The target is a BolA-like protein from Mesangiospermae, possibly a single domain of it.

Target sequence: MGVTKEQVKSSLTSKLNPAHLEVIDTSGGCGASFAIEIVSEQFEGKRLLERHRLVNSSLEEEMKEIHALSIKKALTPEQWKQQQESQVSKPAA

Starting nanobody (VHH) binder, numbered sequentially along the chain: QLQLVESGGGLVQAGGSMRLSCAASRNIEYKLMGWHRQAPGKQRELVAKIGYIRTYYADSVKGRFTISRDNTKNTVYLQMNSLKVEDTAVYYCAAERSINDEVYWGQGTQVTVSS

All structures and effects on binding are computed, not measured.

The first variant carries Y52R+Y104N. In the starting design, the initial parent, CDR2 residue Y52 lies against target K81, hydrogen-bonds to it and uses its backbone to bond with target E85, while Y104 in CDR3 grazes target E22. Relative to the parent, the pair is predicted to strongly disfavor complex formation. No reliable bound structure emerges, but arginine may be repelled by K81.

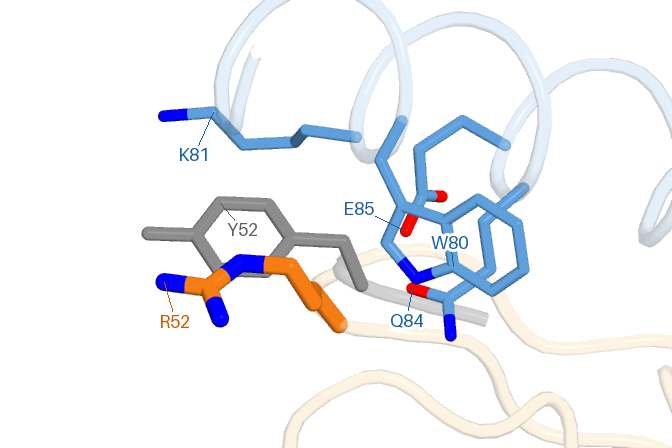
Y52R beside target W80, K81, Q84 and E85, with the old side chain gray, the new one orange and target residues blue. Here and below, any dashes link polar atoms that lie close in one sampled model; the text follows the consensus of the predictions, so the two can differ.

Y52R+E96D pairs the same replacement with a shorter acid at CDR3 position 96, which only brushes target A92. All told, this variant is modelled to bind much more weakly. Its placement is also uncertain. The shared Y52R is the likelier cause, although it is not tested alone.

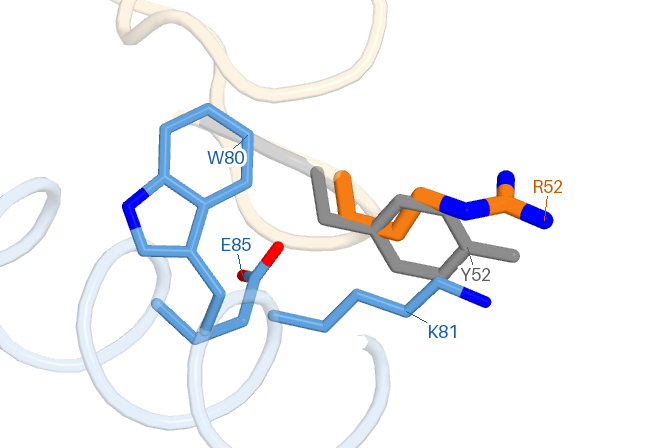
Y52R near target W80, K81 and E85.

Y30T+R97Y alters two loops. Y30 in CDR1 rests on target A19, H20, V39 and W80, while R97 in CDR3 contacts target I24 and forms a salt bridge with target E22. The mutations are expected to weaken binding greatly. New contacts cannot be assigned, but giving up both a broad packing surface and a charge pair is plausibly costly.

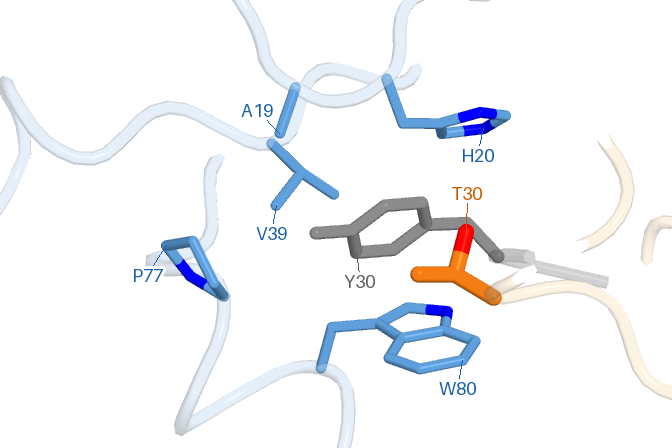
Y30T overlaid on the parent's pose, with target A19, H20, V39, P77 and W80.

K31R+I53K changes a CDR1 lysine that pairs with target E22 and a CDR2 isoleucine whose backbone bonds to target E85. In the prediction, the pair seems to help binding greatly, and it becomes the parent. Both interactions persist. Binder Y30 gains contact with target P77 and binder I99 gains a backbone hydrogen bond to target E37, while Y52 loses its bond to target K81. Arginine's broad guanidinium group may engage E22 better, and lysine may suit the nearby acidic E85, but their contributions cannot be separated.

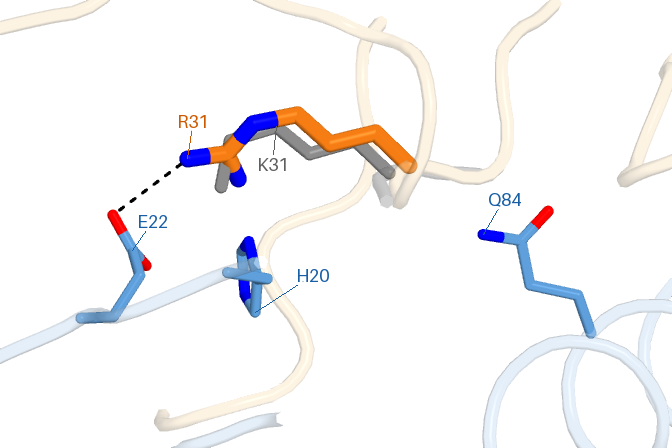
K31R with target H20, E22 and Q84.

R31F+S98T replaces that arginine and a CDR3 serine that hydrogen-bonds to target E37. With these mutations, the modelled binder appears to bind less tightly. F31 lies against target H20 and E22, while T98 keeps the bond and reaches target K73. Losing the charge at position 31 probably outweighs the added packing, even though binder R26 now pairs with E22.

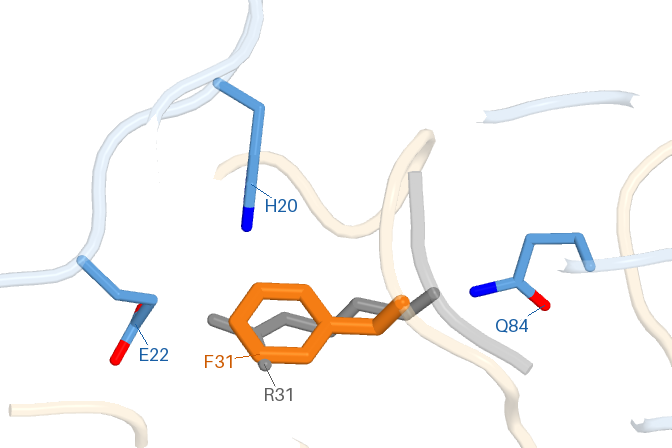
R31F with target H20, E22 and Q84.

In L32I+K49S, the original CDR1 leucine touches target Q87 and V88, and the CDR2 lysine touches target V88 and bonds to the backbone of target K90. With both installed, the binder is predicted to prove far inferior. No dependable complex is obtained. Branching nearer the backbone at 32, or shortening 49, may spoil the fit around V88.

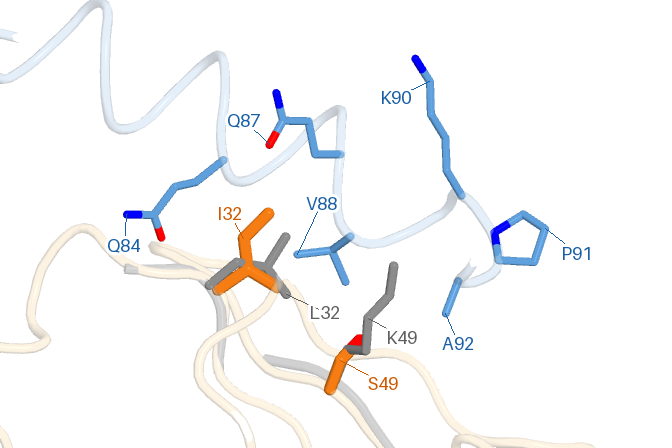
L32I+K49S overlaid on the parent's pose, near target Q87, V88 and K90.

K53I+I99F restores isoleucine at 53, where the backbone bonds to target E85, and enlarges I99, which nestles among target strand residues E22, I24, A35, I36 and E37. Relative to the parent, the pair is computed to strongly disfavor complex formation. The binding geometry is unresolved. Because the starting design accommodates I53, crowding by phenylalanine is a reasonable suspect.

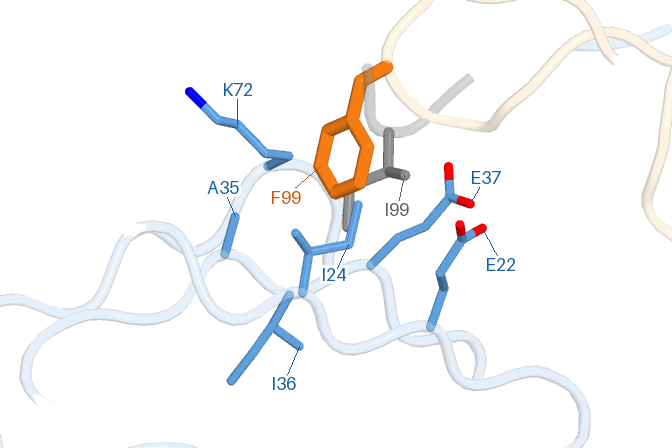
I99F among target E22, I24, A35, I36, E37 and K72.

L32T+Y56F puts a small polar residue where leucine meets target Q87 and V88, and removes the hydroxyl from Y56 in CDR2, which skims V88. Overall, the variant is predicted to bind much more weakly. T32 hydrogen-bonds to Q87 and contacts appear elsewhere, but I99 loses its backbone bond to target E37. New polar bonds apparently cannot replace leucine's nonpolar contact with V88.

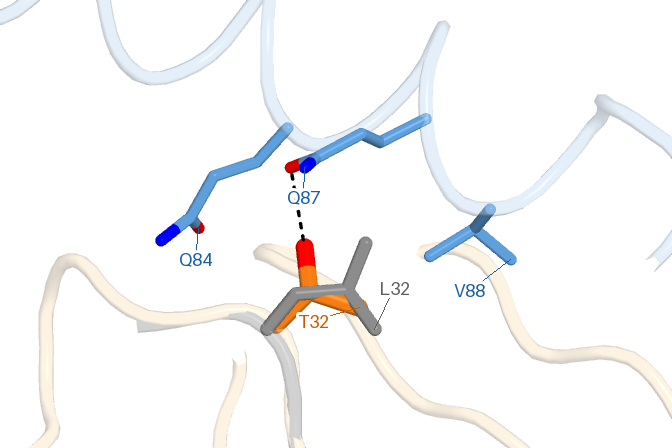
L32T beside target Q84, Q87 and V88.

Y30F+I99R removes the hydroxyl from the ring lying on target A19, H20, V39, P77 and W80, and introduces a charge at the isoleucine's site around target I24 and A35. The combination is expected to weaken binding sharply. No trustworthy arrangement is found. I99R is the more drastic change, and a long cation may fit this partly nonpolar patch poorly despite the neighboring glutamates.

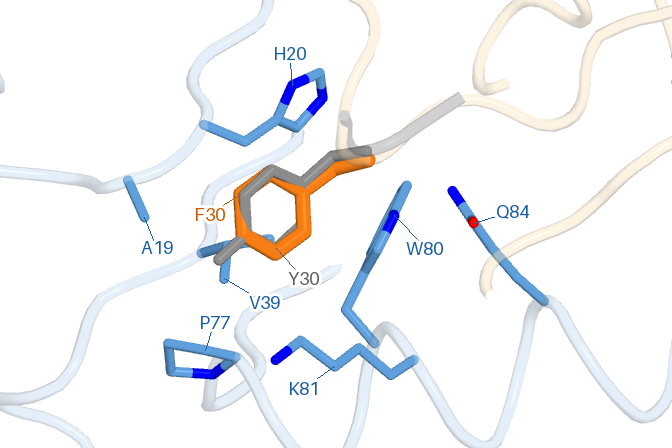
Y30F with target A19, H20, V39, P77 and W80.

Y52D+R97Y replaces the tyrosine resting on target K81 and E85 and the CDR3 arginine paired with target E22. By computation, the pair seems to hurt binding badly. D52 sits close to the like-charged E85, Y97 touches E22 without a salt bridge, and Y30 loses its backbone bond to target Q84. Both mutations probably worsen the match to the target's acidic side chains.

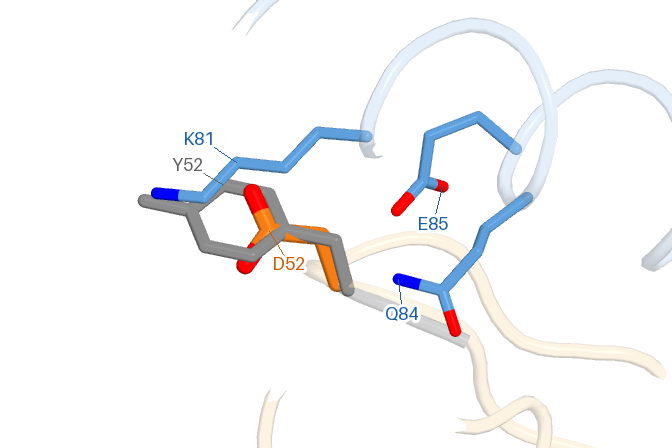
Y52D beside target K81, Q84 and E85.

L32F+Y56F enlarges the leucine on target Q87 and V88 and again trims the tyrosine at the edge of V88. With this pair, the binder appears in the model to bind less tightly. F32 extends to target Q84, but I99 loses its backbone bond to target E37. The penalty is smaller than with L32T+Y56F, suggesting that position 32 tolerates a large nonpolar group better than a small polar one.

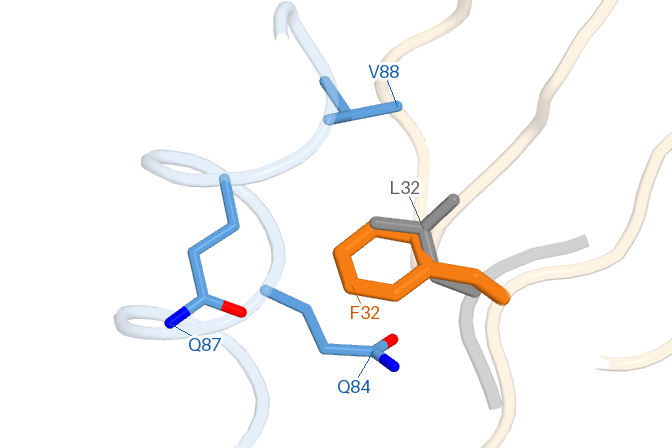
L32F beside target Q84, Q87 and V88.

R31K+I99Y returns lysine to the salt bridge with target E22 and replaces the isoleucine seated on the target's strands. Carrying both, the binder is expected to be far inferior. K31 keeps the bridge. Y99 touches target I24, E37 and K72 but loses E22, A35, I36 and the backbone bond to E37, and binder Y30 and N100 also shed contacts. The ring may be too bulky to settle in, though the reversion could contribute.

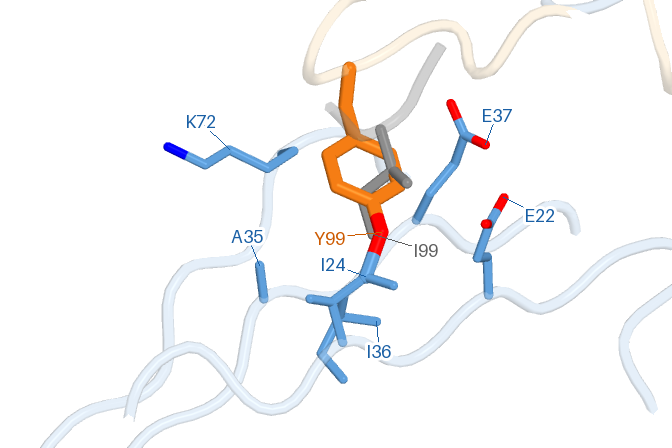
I99Y among target E22, I24, A35, I36, E37 and K72.

L32T+T55Y changes the leucine on target Q87 and V88 together with a CDR2 threonine that scarcely reaches V88. Compared with the parent, it is predicted to strongly disfavor complex formation. There is no credible structure to explain this, but it agrees with the earlier L32T variant.

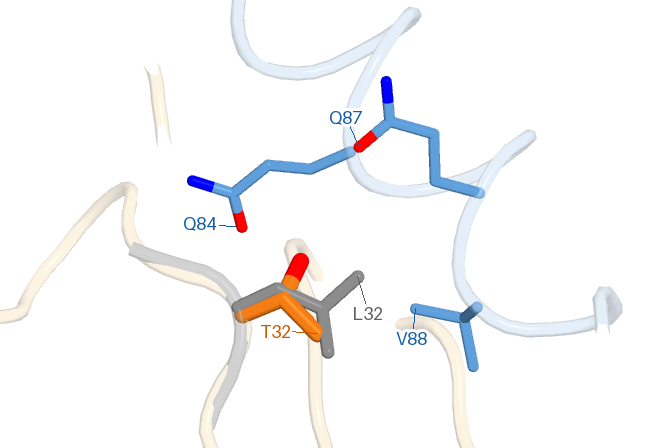
L32T overlaid on the parent's pose, with target Q84, Q87 and V88.

R31Q+Y52R neutralizes a partner of target E22 and exchanges the ring on target K81 and E85 for arginine. All told, the variant is computed to bind far more weakly. Like the other Y52R variants, it cannot be placed reliably, and removing the charge at 31 may add to the cost.

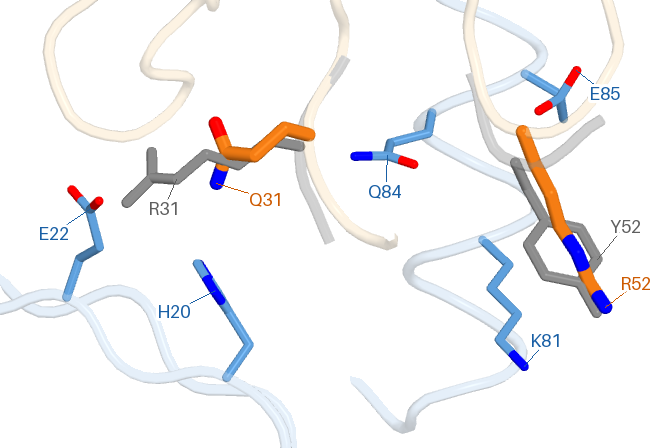
R31Q+Y52R with target H20, E22, K81, Q84 and E85.

Y30M+R54F puts a flexible nonpolar chain in place of the ring on target A19, H20, V39, P77 and W80. It also replaces a CDR2 arginine that touches target V88 and bonds through its backbone to target E85. The pair is expected to improve binding and becomes the parent. M30 gives up V39 and P77 but retains the other packing and its backbone bonds to target W80 and Q84. F54 lies along target Q84, E85 and V88. Binder Y52 now meets P77 and K53 meets target K81, while the CDR2 backbone bonds to E85 disappear. Better packing along the helix may explain the gain, though neither mutation is isolated.

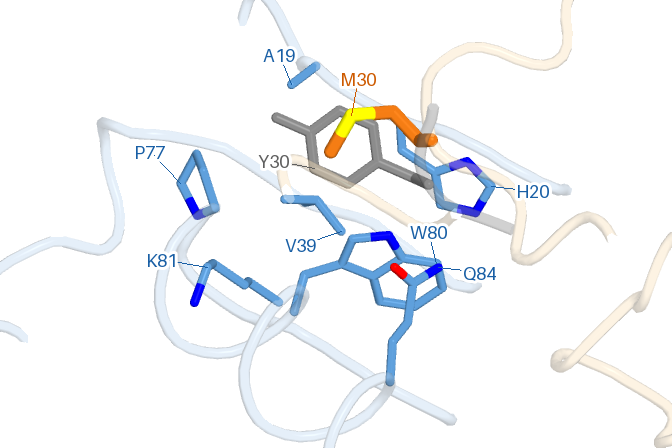
Y30M with target A19, H20, V39, P77, W80 and Q84.

Y52F+Y56A removes the hydroxyl from the ring on target P77 and truncates the tyrosine now resting on target V88. In the prediction, the pair seems about neutral for binding, and the parent is retained. F52 keeps the P77 contact and the backbone bond to target Q84, while A56 hardly reaches V88. Both the hydroxyl at 52 and the ring at 56 therefore look dispensable here.

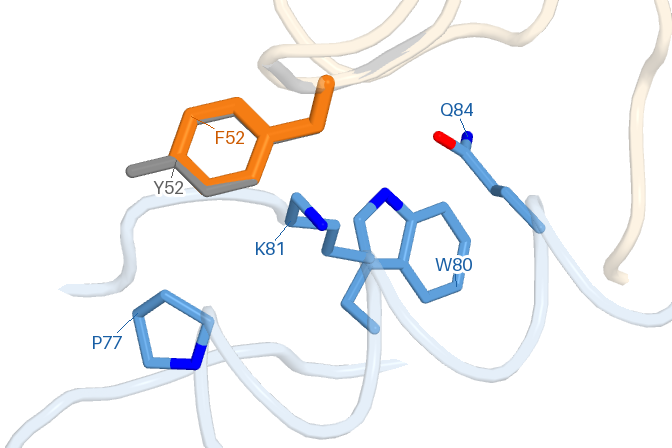
Y52F beside target P77, W80, K81 and Q84.

The best design carries Y30M+K31R+I53K+R54F. It has a confidently modelled interface and is predicted to bind far better than the starting design.

Final sequence: QLQLVESGGGLVQAGGSMRLSCAASRNIEMRLMGWHRQAPGKQRELVAKIGYKFTYYADSVKGRFTISRDNTKNTVYLQMNSLKVEDTAVYYCAAERSINDEVYWGQGTQVTVSS

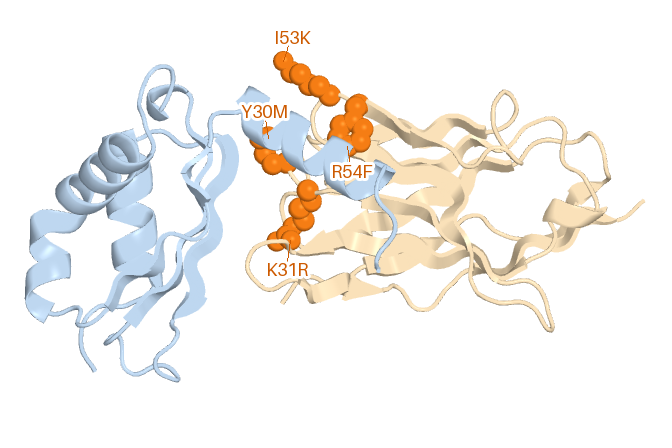
The final complex, with the target pale blue, the binder pale orange and side chains that differ from the start as orange spheres.

The predictions favor a binder that grips both the target's strands and its helix from P77 to V88, although paired mutations make each residue's role an inference. On the strands, they favor arginines at binder positions 31 and 97 to pair with target E22, a hydroxyl at 98 to bond with target E37, and isoleucine at 99 against target I24, A35 and I36. Methionine at 30 suits the surface spanning target A19, H20 and W80. Along the helix, they favor leucine at 32, an aromatic ring at 52, lysines at 49 and 53, and phenylalanine at 54, with much of the packing centered on target V88. They argue against removing the positive charges facing E22, placing either charge at 52, replacing leucine at 32, or putting an aromatic ring or arginine at 99.